Client: The target is the bacterial sulfur carrier protein ThiS: MMELTVNGKKQQFENVSNIIDLLNALEIQRDQVAVMVNGDVIRRADHPTTQLHDGDAVEIITIVGGGA

The starting antibody Fv is: VH: EVKLVESGGGLVKPGGSLKLSCAASGFSLDRKLISWVRQTADKRLEWVASILTDELIHYSGSVKGRFTISRDIARNILYLQMSSLRSEDTAMYYCARQRSSSSALAYWGQGTLVTVSA VL: DVVVTQTPLSLPVSLGDQASISCRSSQSLQLNNGVDRLEWYLQKPGQSPKLLIYKASDRASGVPDRFSGSGSGTDFTLKISRVEAEDLGVYYCFQSLYMPFTFGGGTKLEIK

This is the structural model for those sequences.
């Protein structure tokens, strides 16, 4: 069990250790978002190796969903 | 203290080019969501561009292909290279940074005025 | 692009009145966890925009509690319970979930 603040809402997650795990748990396609952790933007190449810790603040920004 | 200072605005003819700077202090530009936002004379605000990483840069449709956002991390300066300028690009240009815990734009500079006129 | 539409465009008030500004989005601004990515900004004459509200209802640091944000999904409201002279200026809503990020057209709060 890990508690994260995702876009400002506290949520509990099972079996989440890195950014990829979180995006899968939220059913978000990885290539459609930018991710910030504790105020830092994380490069997409670094998502698999970026570990999340209890209490981390994660911001997820959709980068393709509003396009004309 | 987080501080952003824009510079490089001025008068330029249609079709011309101009490079804006945003000098940051009190934080590193590295790994921060930084945006350019402009305000026209009628007070409308328009998001122009954001840099999230050097590989992930987004532009509004109105400037895509004409403007290039970039940054110099060592000097802590954000740039906006503007080309093929049009009269509708006339605006006050602000740089803005997100809150540490959200993408809301909590820190704004004072702006630099760009006037595109024949 | 996601369009956000503000009403009214001009809002004349007397000091001490309540003011209410509406923002409607062409798409839901809610992530699947229920959080809305809508902000409100105030620009006073001669100043840069200043963040008032984020996540639809959270007040930014230093913002008086007479400002309140509400709504979810596509319909949002900013209320000022007792307008003071320092509150005059142009208010903007802003969606920060989908790029390109988009502002509403603005609402000028002014003394009638």
């Amino acid at each position: 069990m890990m508690e994260l603040t995702v876009n400002g809402k506290k949520q509990q997650f099972e079996n989440v250790s890195n950014i990829i795990d979180l995006l899968n748990a939220l059913e978000i396609q990885r290539d459609q978002v930018a991710v910030m952790v504790n105020g830092d933007v994380i490069r997409r190449a670094d998502h698999p190796t970026t570990q999340l810790h209890d209490g981390d603040a994660v911001e997820i920004i959709t980068i393709v969903g509003g396009g004309a | 203290e987080v501080k952003l200072v824009e510079s490089g605005g001025g008068l330029v003819k249609p079709g011309g080019s101009l490079k804006l700077s945003c000098a940051a202090s009190g934080f590193s530009l590295d790994r921060k969501l930084i945006s350019w936002v402009r305000q026209t004379a009628d007070k409308r605000l328009e998001w122009v561009a954001s840099i999230l990483t050097d590989e992930l840069i987004h532009y509004s449709g109105s400037v895509k292909g004409r403007f290039t956002i970039s940054r110099d991390i060592a000097r802590n300066i954000l740039y906006l290279q503007m080309s093929s300028l049009r009269s509708e690009d006339t605006a006050m240009y602000y740089c803005a940074r997100q809150r540490s815990s959200s993408s809301a734009l909590a820190y704004w500079g004072q702006g630099t005025l760009v006037t595109v006129s024949a | 692009d996601v369009v956000v539409t503000q009403t009214p465009l001009s809002l004349p008030v007397s000091l001490g009145d309540q003011a209410s500004i509406s923002c409607r989005s062409s798409q839901s601004l809610q992530l699947n966890n229920g959080v809305d990515r809508l902000e409100w900004y105030l620009q006073k004459p001669g100043q840069s925009p200043k963040l008032l509200i984020y996540k639809a209802s959270d007040r930014a640091s230093g913002v008086p509690d007479r400002f309140s944000g509400s709504g979810s999904g596509t319909d949002f409201t900013l209320k000022i319970s007792r307008v003071e002279a320092e509150d005059l200026g142009v208010y903007y809503c802003f969606q920060s979930l989908y790029m390109p990020f988009t502002f509403g057209g603005g609402t000028k709060l002014e003394i009638k």

Consultant: Every structure and outcome here is a computer prediction, with no laboratory measurement behind it.

Client: Numbering each chain sequentially, how does VH L33E+S101N stack up against the starting design?

Consultant: Its predicted binding is weaker, so both mutations are dropped. In CDR-H1, L33 grazes target M36, V41 and I61, whereas glutamate rests against M36, probably an awkward place for a charge. N101 in CDR-H3 makes only faint contacts, and backbone hydrogen bonds to target G39 and T62 disappear. Either mutation could be responsible.

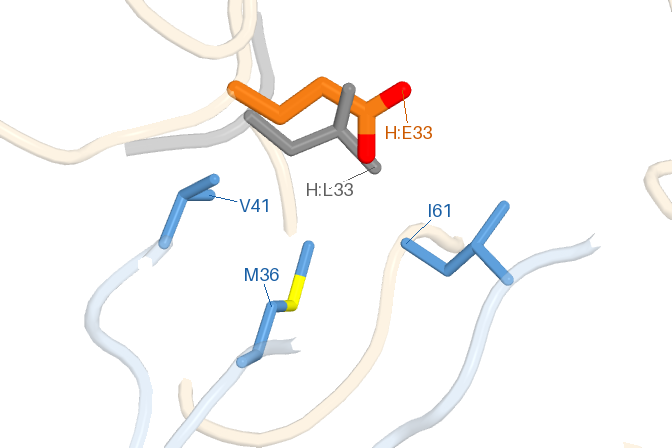
VH L33E near target M36, V41 and I61, with the old side chain gray, the new one orange and target residues blue. In every panel, a dashed line is a polar contact in that particular model; the description keeps to bonds found in a majority of the models.

Client: Could VH L29I+H58M raise affinity?

Consultant: Yes, predicted affinity rises, making this the best design so far. Position 29 has no lasting target contact either way. In CDR-H2, methionine lies against target I63 as histidine did, and may suit that nonpolar neighbor better. VH L33 also settles onto target M36, but the two mutations' contributions cannot be separated.

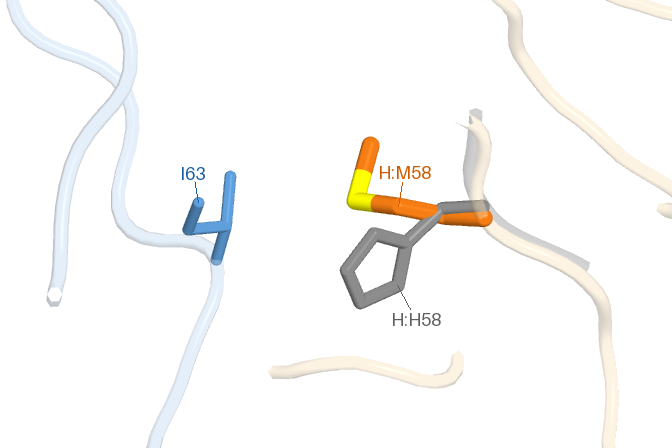
VH H58M beside target I63.

Client: With VL V35D, would the binder hold on more firmly?

Consultant: Yes, the model expects a firmer hold, and D35 is kept. This CDR-L1 position actually loosens its contact with target N7. The benefit may be indirect: VL L31 and R37 now engage target T62, and VL L97 forms a backbone hydrogen bond with target V64.

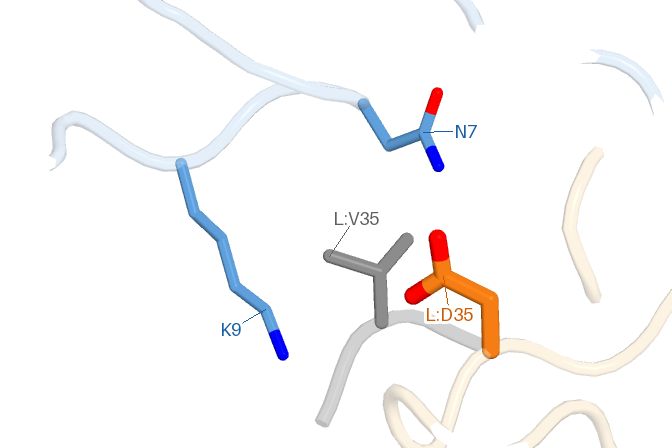
VL V35D near target N7 and K9.

Client: How does VH K32R+T53Y+E55I compare with the best design so far?

Consultant: It falls far behind in predicted binding and is discarded. K32 had a salt bridge to target D40 and a hydrogen bond to G39, T53 lay against target R43, and E55 bonded to the target's R44 backbone. Disturbing this polar network may be costly, but the model finds no reliable placement for the variant, so its contacts are unknown.

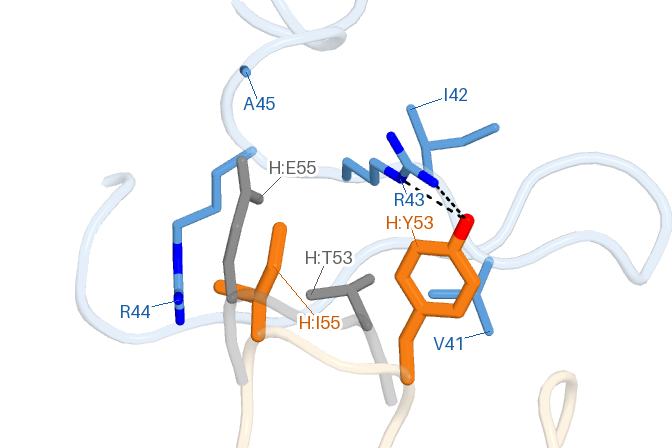
VH T53Y+E55I with target residues V41 through A45.

Client: Could VH L33T+L56I with VL L31G strengthen binding?

Consultant: No, predicted binding drops sharply, and none is kept. I56 fits more closely against target A34 and R44 than leucine did, but T33 loses a light touch on target M36, and G31 has no side chain to cover target T62. VL D35 also approaches target E59, so charge repulsion may add to the loss.

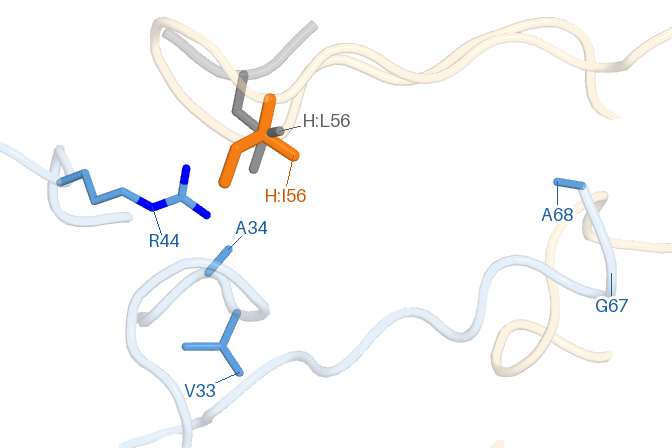
VH L56I near target V33, A34 and R44.

Client: Would VH I57L with VL R37K+L97I give a firmer grip?

Consultant: No, the predicted grip is much weaker, so the trial is set aside. Lysine lacks R37's hydrogen bond to the target's T62 backbone, perhaps because it is shorter and less versatile. In CDR-L3, I97 still touches T62 but loses both packing and a backbone bond with target V64. VH L57 merely brushes target A68.

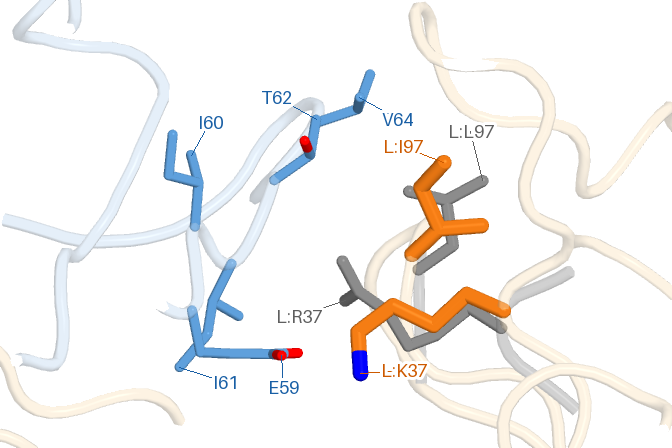
VL L97I+R37K along target E59 through T62 and V64.

Client: Where does VH Q98F with VL Q30N+Y98F stand?

Consultant: Roughly level in predicted binding, so the best design so far stays. VH F98 gives up glutamine's contact with target M36 and its hydrogen bond to G39. VL F98 adds target T62 to its V64 contact, while position 30 stays out of contact. The binder shifts, and gains may offset losses.

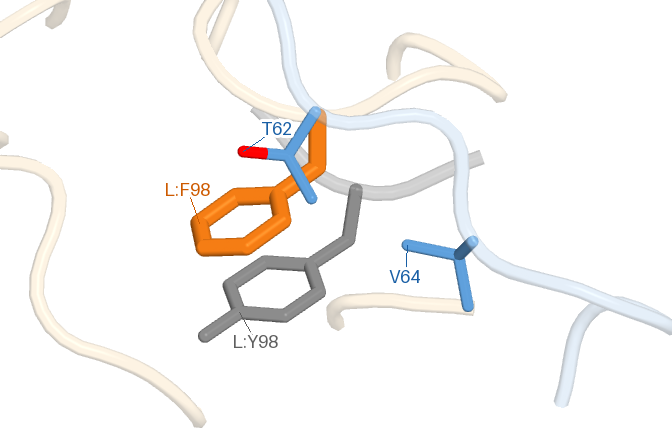
VL Y98F near target T62 and V64, with the old binder overlaid on the new pose.

Client: Could VH S101R+S103P with VL G34A boost affinity?

Consultant: Yes, the prediction improves, and all three carry forward. Where S101 only skimmed the target, arginine lies against target N38 and hydrogen-bonds to it. Proline keeps serine's contact with target I61 and adds M36, a plausible match for its nonpolar ring. VL A34 reaches target N7, which glycine did not. No mutation can take sole credit.

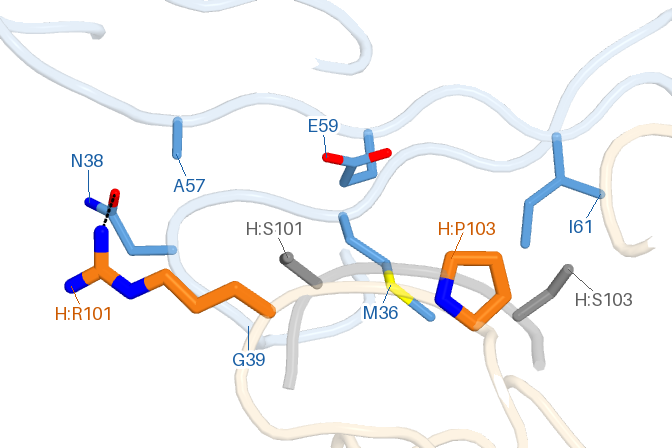
VH S101R+S103P near target M36, N38, E59 and I61.

Client: Would the binder hold tighter with VH R31G and VL F101G?

Consultant: No, the computed hold is weaker, and both are dropped. G31 retains the backbone hydrogen bond to target V41, which needs no side chain, but loses arginine's packing on D40. VL G101 no longer covers target I61 as phenylalanine did. That missing coverage probably matters.

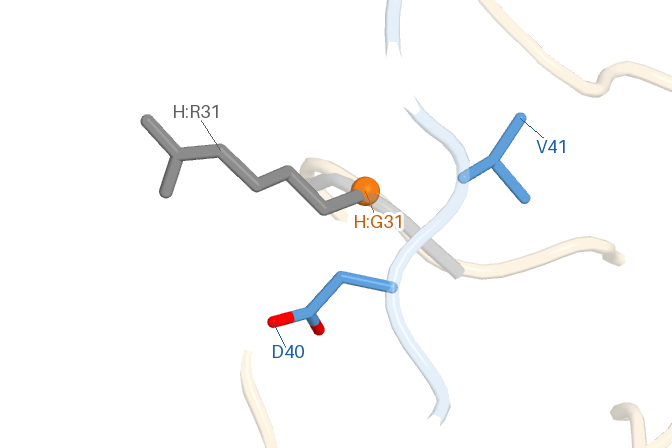
VH R31G beside target D40 and V41.

Client: How does reverting with VH R101S and VL A34G compare?

Consultant: It is far behind in predicted binding, so R101 and A34 stay. Serine loses the hold on target N38, and glycine only skims target N7. VH P103 remains but slips off target M36, suggesting that proline alone does not account for the earlier gain.

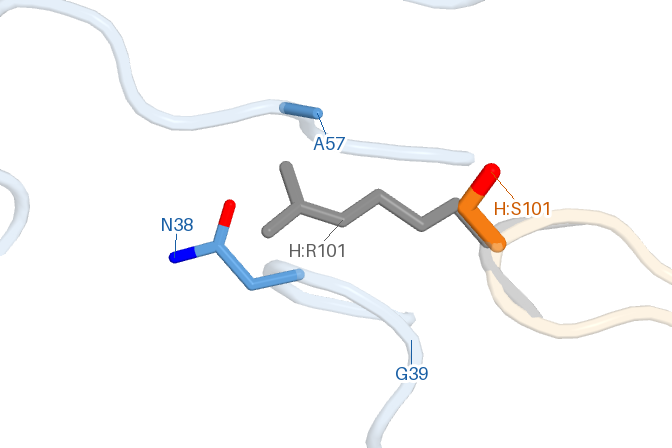
VH R101S near target N38, G39 and A57.

Client: Could VH Q98H improve binding?

Consultant: No, predicted binding falls steeply, and glutamine stays. Histidine loses both the packing on target M36 and the hydrogen bond to the G39 backbone, and VH K32 loses its own bond to G39. Glutamine's flexible amide seems well suited here. Still, phenylalanine lost the M36 and G39 contacts in a trial that came out level, with other mutations and a shifted pose, so context appears to matter.

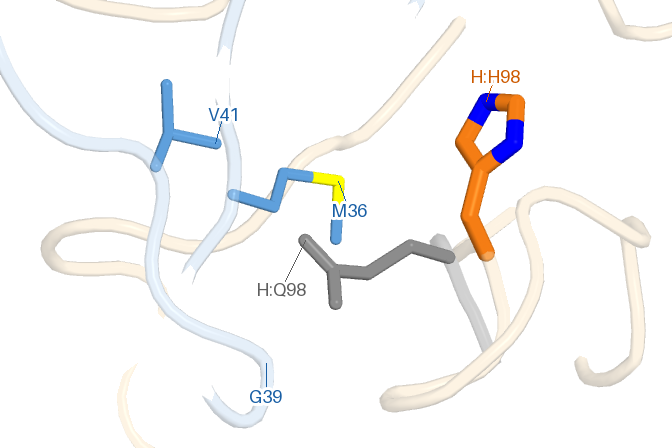
VH Q98H near target M36, G39 and V41.

Client: Would VH L33Y with VL N33Q+R37N make the hold firmer?

Consultant: No, it is predicted to be far looser, and none is kept. Y33 still meets target M36, and VL position 33 grazes target K9 either way. The clearest change is at VL R37, which had a salt bridge to target E59 and hydrogen bonds to N7 and the I60 backbone. Short, neutral asparagine makes none of these, a likely contributor.

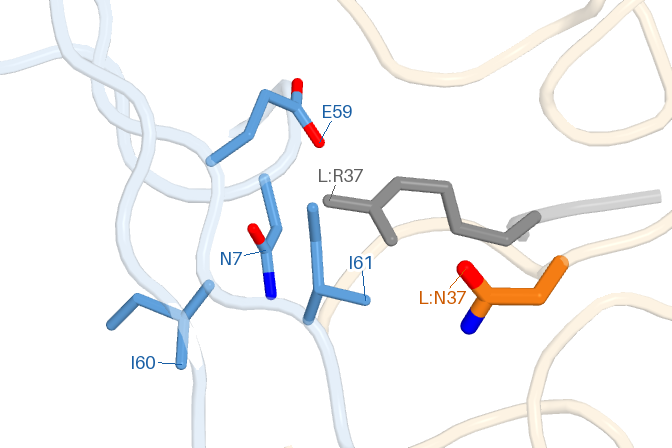
VL R37N near target N7, E59, I60 and I61.

Client: How does VH S102R fare against the best design so far?

Consultant: It trails in predicted binding, so serine stays. S102 sits against target E59, yet arginine forms no salt bridge there, or any stable target contact. VH K32 and Q98 both lose their bonds to target G39, suggesting that the bulkier residue unsettles the fit.

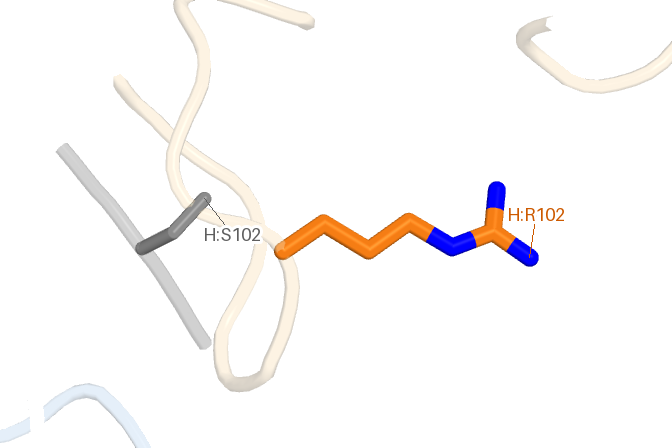
VH S102R, with the old binder overlaid on the new pose and no target residue close enough to draw.

Client: Could VH L33F increase affinity?

Consultant: No, predicted affinity is much lower, and leucine stays. Phenylalanine leaves target M36 and only brushes V41, while VL Y98 and M99 lose contacts with target V64. Being hydrophobic is apparently not enough, and leucine's shape may matter. The glutamate, threonine and tyrosine variants also fell behind, though each carried other mutations.

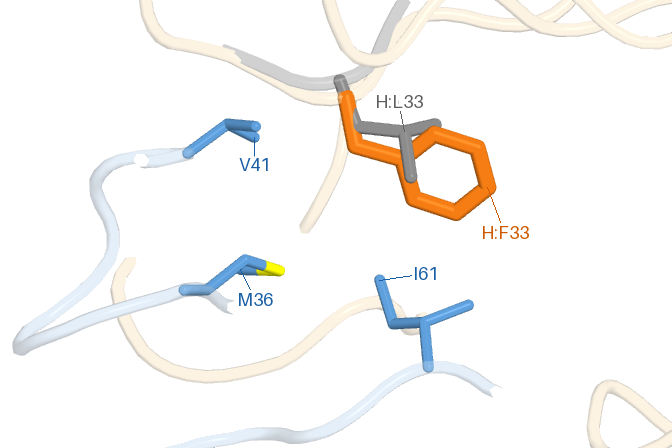
VH L33F near target M36, V41 and I61.

Client: With VH M58V+R101L and VL D36S, would the binder hold more firmly?

Consultant: Yes, the predicted hold is firmer, and all three are kept. V58 preserves the contact with target I63. L101 lies against target N38 without arginine's hydrogen bond, so covering N38 may matter more than bonding to it. VL position 36 stays out of contact, while VL L31 gains target N7 and I28, and VL M99 gains I63. Which mutation drives the improvement is unresolved.

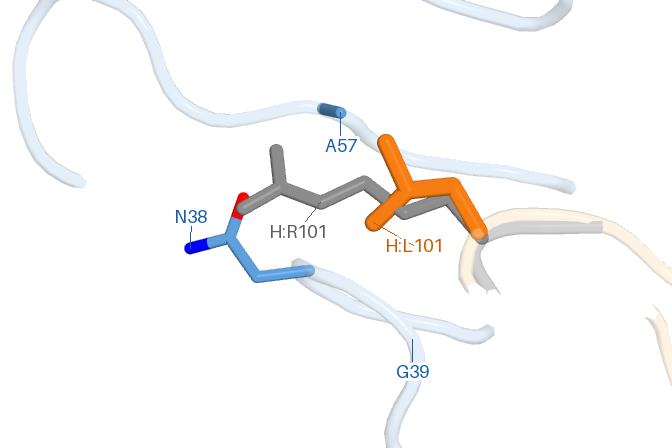
VH R101L near target N38, G39 and A57.

Client: Which design is best overall?

Consultant: This last one, predicted to bind far better than the start, with a confidently modelled interface. It carries VH L29I+H58V+S101L+S103P and VL G34A+V35D+D36S.

Its sequence is: VH: EVKLVESGGGLVKPGGSLKLSCAASGFSIDRKLISWVRQTADKRLEWVASILTDELIVYSGSVKGRFTISRDIARNILYLQMSSLRSEDTAMYYCARQRSLSPALAYWGQGTLVTVSA VL: DVVVTQTPLSLPVSLGDQASISCRSSQSLQLNNADSRLEWYLQKPGQSPKLLIYKASDRASGVPDRFSGSGSGTDFTLKISRVEAEDLGVYYCFQSLYMPFTFGGGTKLEIK

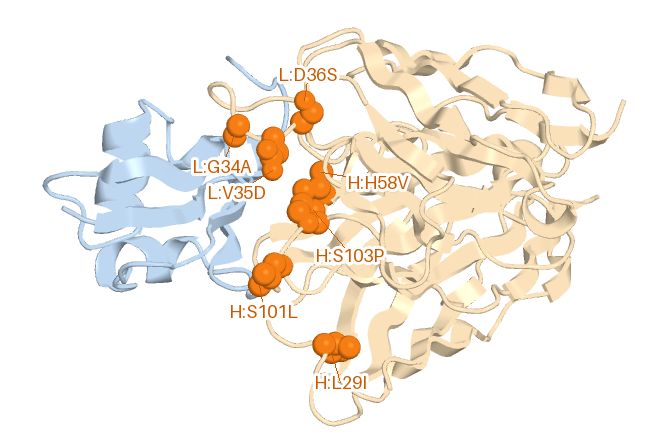
The final complex, with the target pale blue, the binder pale orange and side chains that differ from the start as orange spheres.

Client: What does this target want from a binder?

Consultant: The predictions favor well-fitting nonpolar side chains over the target's strand residues: VH L33 and P103 on M36, VH P103 with VL M99 and F101 on I61, and VH L56 and V58 on I63. They also favor leucine or arginine at VH 101 to cover target N38, and alanine at VL 34 against target N7.

Around that patch, they favor VH R31 and K32 pairing with target D40, VH E55 with target R43, and VL R37 with target E59. VH Q98 bonds to the target's G39 backbone, VL D35 to its N7 backbone, and VL L97 and M99 pair backbone to backbone along target T62 and V64.

The clearest things to avoid, each tested alone, are VH L33F, Q98H and S102R. With less certainty, because the mutations came in groups, the predictions also argue against shortening VL R37 or trimming contact side chains to glycine.